Nanobody variants against a bacterial thioesterase

Target thioesterase: MISYDFHFKVYYKDVDQMGIVYYTRYFEMFEMARTELLNNIGIKVTDVEKNGIFLPVVSASCDYKKTASFEQELLIKTSISTLPKARLNIEYSVHLKKDLSLIASGITRHGFVDKNGKPNKPPAFLLNILNTFFDKDKETI

Starting nanobody, numbered sequentially along its chain: QLQLVESGGGLVQAGGSMRLSCAASRNVINFLVGWHRQAPGKQRELVAKILGDITVYADSVKGRFTISRDNTKNTVYLQMNSLKVEDTAVYYCAATDEITLRQYWGQGTQVTVSS

Folding the sequences together gives this model.
């Protein structure tokens, strides 16, 4: 399992007229969080693209549990629980730092395609990096 | 499934210290892990919880108790200092998968604080 803790503070631009984080902002938080997760394990999306493979989002979902408001500090726990085959699946949970209450949870699913949009397998270098984390997890279970 | 086993409980004098351990059967880095306690005749209450590097404490234990974890050992600790008779309870470890909301509990360990 691969995990990364992304920290986010709610700003005025993130809230609606009721002072509540607008629902679409959570998908932007997911994007920031997964970018930092990949960077933290040595994967830059631009390096994947230089190898001729692109990672379009093919689905995204978010379940909203509680509201968040201006100046609140959030913890977005971001994880990859399965080694990718046709899809890279990334999971998110959003927590209020003050009491760790669950604000939202979500999943994004990413395809692997070539420059023409045709399905492709994950690049070997990507799988090699990811495998180092899953083999360790097997030994701890 | 996830299994949780508490250890480290026992008898201690007031003002003393004790450390509880919660050993998990697998990696719990993505779980909200916490310690709860239930004194005789009372409802179970949250003592402390941890997710990532963020910790939360009940007001009654702030400054005296510290929750921490060692991910290499899949273990969560509760360091209890300046113990009071009121801290006497069965202490339970709990872990919640924050995606599925499934919760797992240990069997508990007795902590008895004598005056």
């Amino acid at each position: 399992m691969i995990s990364y803790d992304f920290h986010f503070k709610v700003y005025y631009k993130d809230v609606d007229q009721m002072g509540i984080v607008y629902y679409t902002r959570y998908f932007e938080m997911f994007e920031m969080a997964r970018t930092e997760l990949l960077n933290n394990i040595g994967i830059k999306v631009t390096d994947v693209e230089k190898n001729g493979i692109f990672l379009p989002v093919v689905s995204a979902s978010c379940d909203y549990k509680k509201t968040a408001s201006f100046e609140q500090e959030l913890l977005i726990k971001t994880s990859i629980s399965t080694l990718p085959k046709a899809r890279l699946n990334i999971e998110y949970s959003v927590h209020l730092k003050k009491d760790l209450s669950l604000i939202a949870s979500g999943i994004t699913r990413h395809g692997f395609v070539d420059k023409n949009g045709k399905p492709n397998k994950p690049p070997a270098f990507l799988l090699n990096i990811l495998n180092t984390f899953f083999d360790k997890d097997k030994e701890t279970i | 499934q996830l299994q949780l086993v508490e250890s480290g409980g026992g008898l201690v004098q007031a003002g003393g210290s004790m450390r509880l351990s919660c050993a998990a059967s697998r990696n719990v880095i993505n779980f909200l892990v916490g310690w709860h306690r239930q004194a005789p005749g009372k409802q179970r209450e949250l003592v402390a919880k941890i997710l990532g590097d963020i910790t939360v404490y009940a007001d009654s234990v702030k400054g005296r108790f510290t929750i921490s974890r060692d991910n290499t050992k899949n273990t969560v600790y509760l360091q209890m200092n300046s113990l009071k008779v009121e801290d006497t309870a069965v202490y339970y470890c709990a872990a919640t998968d924050e995606i599925t909301l499934r919760q797992y509990w240990g069997q508990g360990t007795q902590v008895t604080v004598s005056s």

All structures and outcomes here are computed, and none has been tested experimentally.

Step 1. The N30F+L51F variant is predicted to bind far less tightly than the starting nanobody, which remains the baseline. In CDR1, N30 hydrogen-bonds to target S3 and S79, while L51 in CDR2 rests against target L75, K77, H95 and L100. Phenylalanine cannot make the asparagine's hydrogen bonds, a plausible cost, but the variant has no reliable placement and neither substitution can be blamed alone.

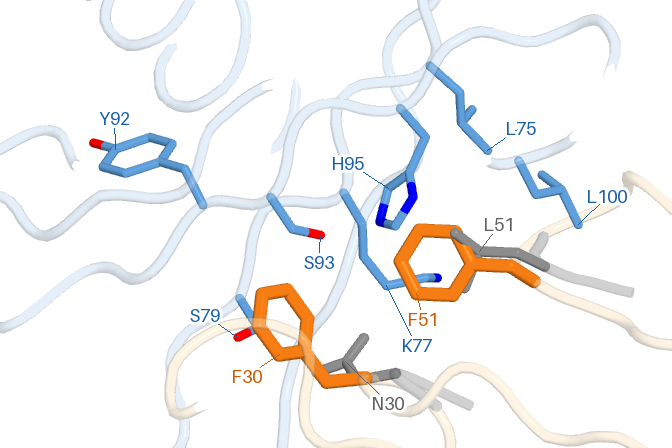
N30F+L51F, with old side chains in gray, new ones in orange, and target residues including L75, K77, S79 and H95 in blue. Here and below, any dashes link polar atoms that lie close in one sampled model; the text counts only contacts that most of the models share.

Step 2. Should N27L+G52K be adopted, the target is expected to be held far more weakly. Binder N27 only grazes target D137, and G52 sits just within reach of target D5 and K77. A lysine there might crowd the site or repel K77, though the variant's pose is too uncertain to tell.

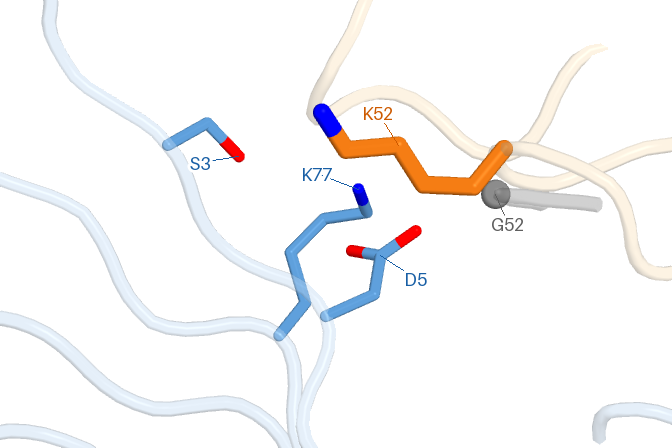
G52K laid onto the baseline pose, near target S3, D5 and K77.

Step 3. If N27S+N30Q is made, predicted binding is poorer, so the baseline stays. Glutamine keeps the amide of binder N30 but extends it by a carbon, which may misalign it with target S3 and S79. With no dependable pose, an effect of shortening N27 is also possible.

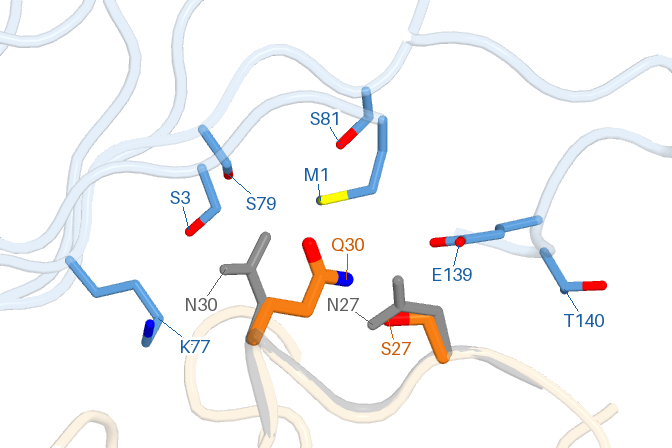
N27S+N30Q with target M1, S3, K77, S79 and E139.

Step 4. The G52S+I99F variant is predicted to bind more tightly and becomes the baseline. Binder S52 hydrogen-bonds to target D5 and K77, which glycine only brushed. In CDR3, I99 skimmed the target's strands, whereas F99 lies against K77, S79, E91, Y92 and S93. Binder I54 also gains contact with target L75, and binder L101 with target L102. A small hydroxyl suits the charged pair and a flat ring suits the strand surface, so either or both may explain the gain.

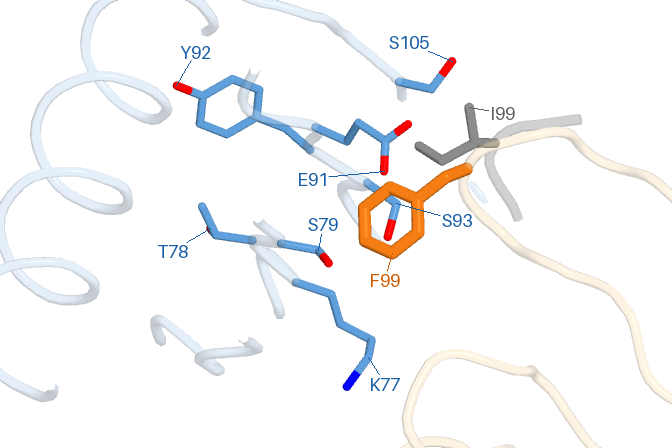
I99F with target K77, S79, E91, Y92 and S93.

Step 5. Should N30Y+V56A be adopted, the modelled hold on the target becomes much weaker. Tyrosine is probably too long to reproduce the bonds from binder N30 to target S3 and S79. Alanine trims the CDR2 valine that leans on target D99 and L100. Both explanations rest on the baseline, since the variant cannot be placed with confidence.

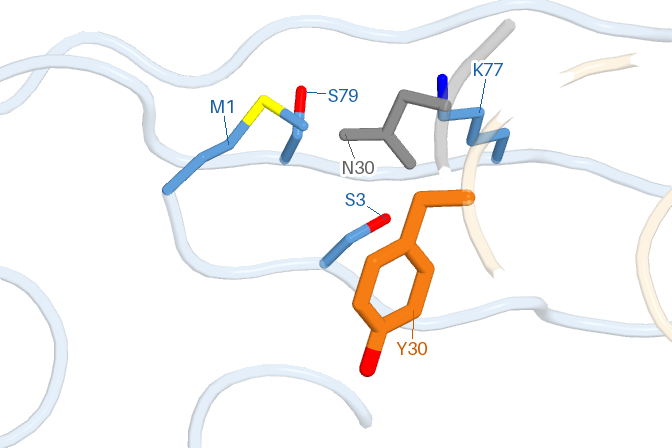
N30Y with target M1, S3, K77 and S79.

Step 6. If L51T+F99W is made, binding is expected to be far poorer. Threonine offers less nonpolar surface than binder L51 to the patch around target L75 and L100. Tryptophan keeps position 99 aromatic but may be too broad for the site by target E91 and S93. No trustworthy pose distinguishes these possibilities.

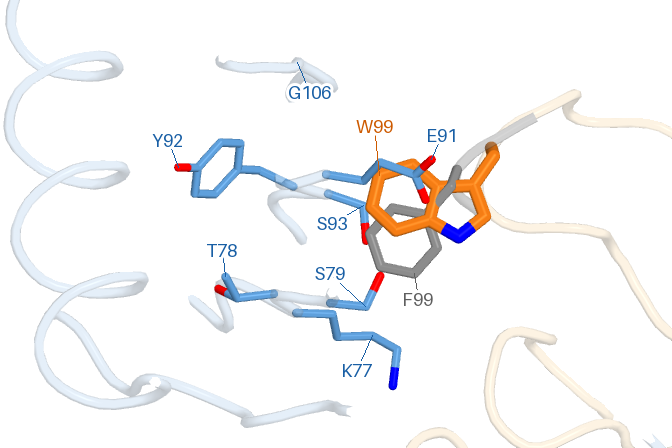
F99W with target K77, S79, E91, Y92 and S93.

Step 7. The N30W+F99N variant is predicted to bind far less tightly than the baseline. The binder receives a bulky ring where an amide bonded to target S3 and S79, and an amide where a ring covered target E91 through S93. The new contacts are uncertain, but both sites plausibly get the opposite of the chemistry they favor.

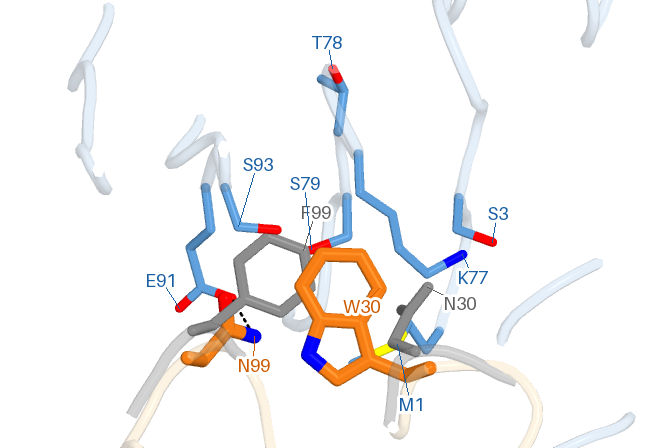
N30W+F99N with target M1, S3, K77, S79, E91 and S93.

Step 8. Should R26V+L32H be adopted, a far weaker grip is predicted. Binder R26 is peripheral, just reaching target E139 and T140, while L32 sits against target L100. The more polar histidine may be a poor partner for that leucine, although the variant yields no clear binding geometry to support this.

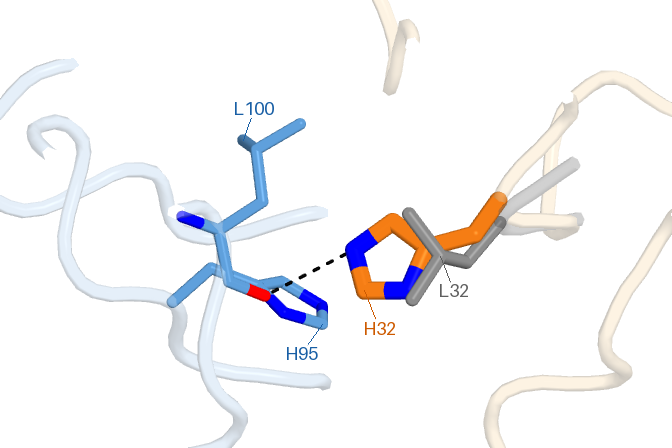
L32H with target H95 and L100.

Step 9. If L51F+S52N is made, computed binding is much poorer, and the baseline still carries only G52S+I99F. The larger asparagine may not fit where binder S52 bonds to target D5 and K77. Phenylalanine keeps position 51 hydrophobic beside target L75 and L100. The pose is unresolved, and the two effects cannot be separated.

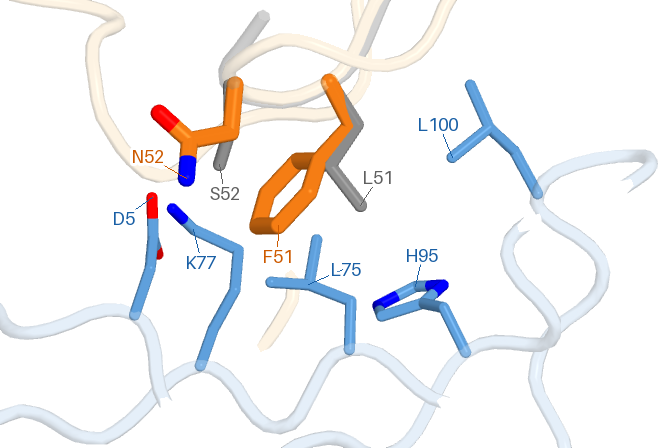
L51F+S52N laid onto the baseline pose, with target D5, L75, K77, H95 and L100.

Step 10. The L32M+D97Y variant is predicted to bind more tightly, and both substitutions carry forward. Binder M32 keeps the contact that leucine made with target L100, using a more flexible nonpolar chain. In CDR3, D97 had no consistent partner, whereas Y97 reaches target I141. Laying a ring against that isoleucine is a plausible source of the gain, though methionine may contribute too.

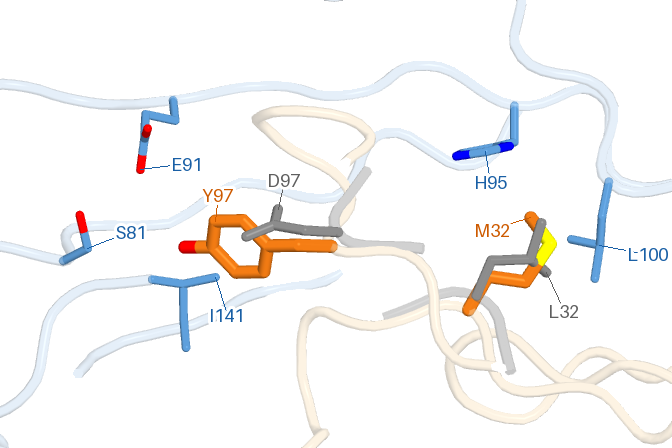
L32M+D97Y with target S81, E91, H95, L100 and I141.

Step 11. Should N30D+F31S be adopted, the target is expected to be held far more weakly. Like N30, binder D30 touches target M1 and bonds to S3, but it loses the bond to S79 while forming a salt bridge with K77. Binder S31 gives up the contact F31 made with target I141. Hydrogen bonds to target K77 from binder S52 and through the backbone at I29 also disappear. The new charge pair apparently cannot offset these losses.

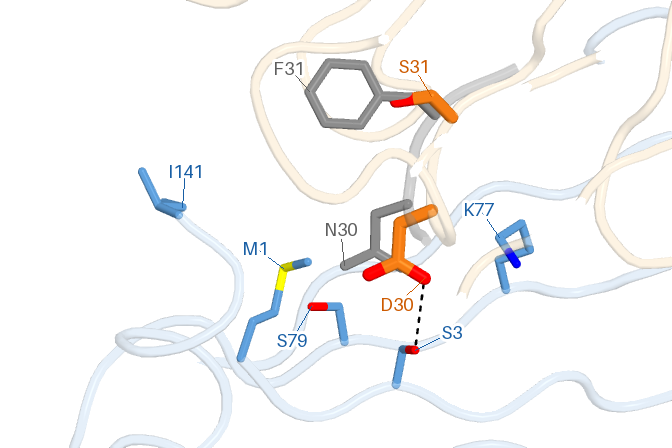
N30D+F31S with target M1, S3, K77, S79 and I141.

Step 12. If F31Y+L51F is made, predicted binding is better, and this variant becomes the baseline. Binder F51 meets the same target residues as leucine did: L75, K77, H95 and L100. Binder Y31 touches target I141 more lightly than F31, and binder I29 settles against target S3. The ring at 51 may fill its patch more fully, but the contacts do not clearly explain the gain. L51F is evidently tolerated here, suggesting that the losses in steps 1 and 9 come from its partner substitutions or the earlier backgrounds.

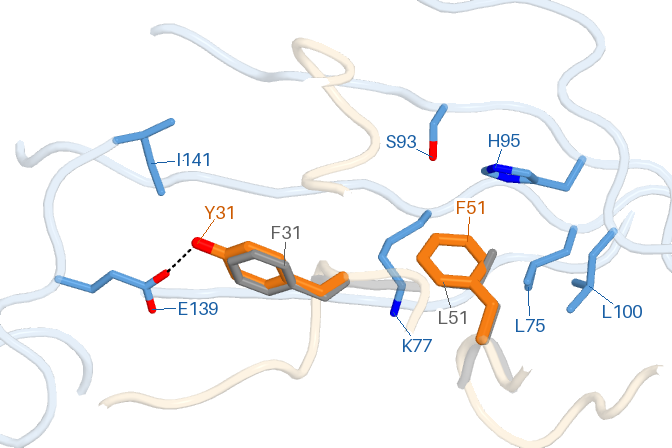
F31Y+L51F with target L75, K77, H95, L100 and I141.

Step 13. The Y97L+F99I variant is predicted to bind far less tightly than the baseline. Binder L97 fails to maintain the tyrosine's contact with target I141. I99 retains only target E91 from the broad footprint of F99, and binder E98 loses its hydrogen bond to target H95. Both replacements are hydrophobic, so CDR3 seems to need the reach or flat shape of a ring at one or both positions.

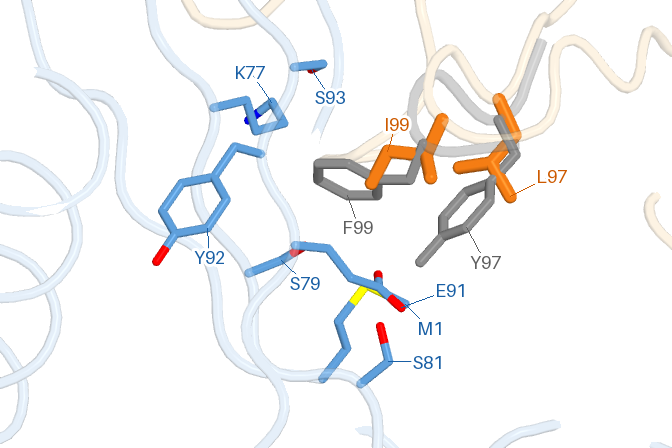
Y97L+F99I with target K77, S79, S81, E91, Y92 and S93.

Step 14. Should S52N+Y97P be adopted, the modelled hold is much weaker. Asparagine again replaces the binder serine that links target D5 and K77. Proline removes the ring facing target I141 and restricts the CDR3 backbone. Either could be responsible, as no reliable complex emerges.

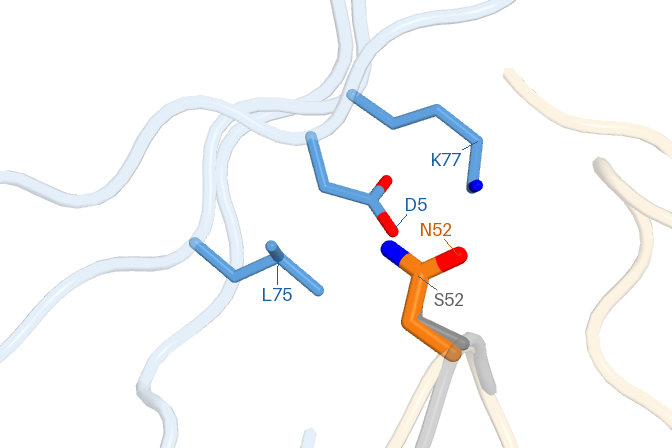
S52N laid onto the baseline pose, near target D5, L75 and K77.

Step 15. If I29L+F99E is made, binding is expected to be far poorer. Glutamate replaces the binder's ring with a negative charge near target E91, where repulsion is plausible. Binder I29 rests on target S3 and makes a backbone hydrogen bond to K77, an arrangement that different branching might disturb. The variant's own contacts are uncertain.

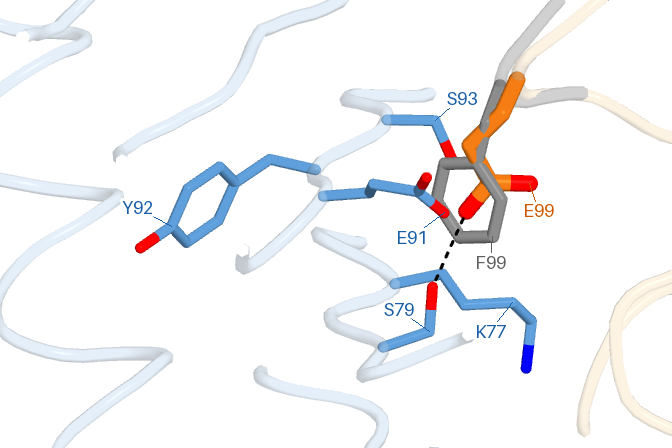
F99E with target K77, S79, E91, Y92 and S93.

Step 16. The F51N+Y97M variant is predicted to bind far less tightly and has no well-defined pose. A small polar amide seems a poor replacement for binder F51 against target L75 and L100. Methionine, though nonpolar, may not cover target I141 as binder Y97 does.

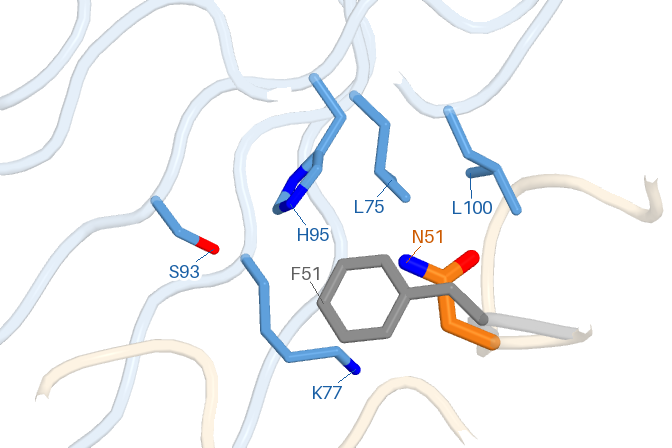
F51N laid onto the baseline pose, with target L75, K77, H95 and L100.

Step 17. Should I50F+L101W be adopted, the target is expected to be held far more weakly, so the baseline stands. Binder position 50 only grazes target L100 with either side chain. W101 extends the leucine's contact with target L102 to K65 and S105, but binder I29 loses its packing against target S3, as does binder K49 against target L100. The added bulk may shift the nanobody, gaining local contact at the expense of the overall fit.

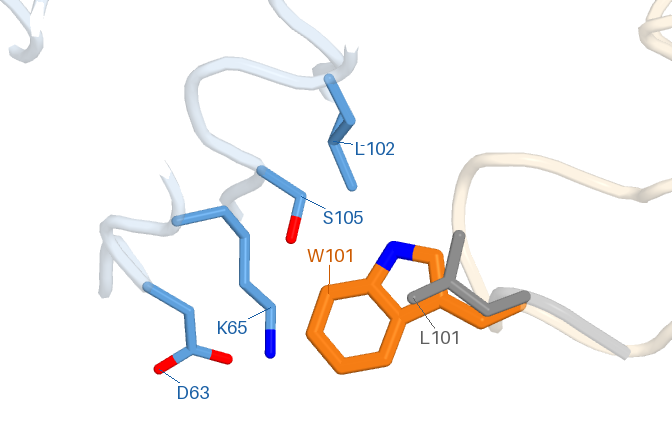
L101W with target D63, K65, L102 and S105.

The best design of the series is the step 12 variant, F31Y+L32M+L51F+G52S+D97Y+I99F relative to the start. Its interface is confidently modelled, and it is predicted to bind far more tightly than the starting nanobody.

Final sequence: QLQLVESGGGLVQAGGSMRLSCAASRNVINYMVGWHRQAPGKQRELVAKIFSDITVYADSVKGRFTISRDNTKNTVYLQMNSLKVEDTAVYYCAATYEFTLRQYWGQGTQVTVSS

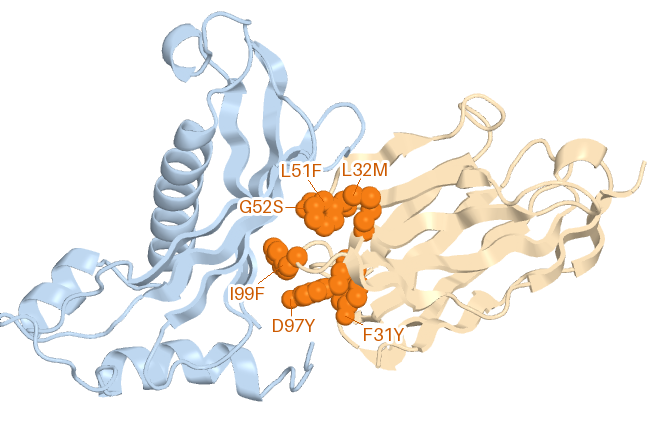
The final complex, with the target in pale blue, the binder in pale orange, and side chains that differ from the start as orange spheres.

Against this target, the predictions favor aromatic packing on the strands around K77, flanked by short hydrogen-bonding side chains. On the binder, that means phenylalanine at 99 over target S79 and E91 through S93, and a sizeable hydrophobe at 51 against target L75, H95 and L100. Asparagine at 30 suits target S3 and S79, and serine at 52 suits target D5 and K77. Supporting roles go to tyrosine at 97 by target I141, a nonpolar chain at 32 by target L100, and the hydrogen bonds from binder I29 and E98 to target K77 and H95, respectively.

The predictions disfavor enlarging or charging binder N30, lengthening S52, placing polar residues at 32 or 51, replacing the rings of Y97 or F99, and adding bulk at 50 and 101 together. Because every substitution comes paired with another, each single-position preference remains an inference.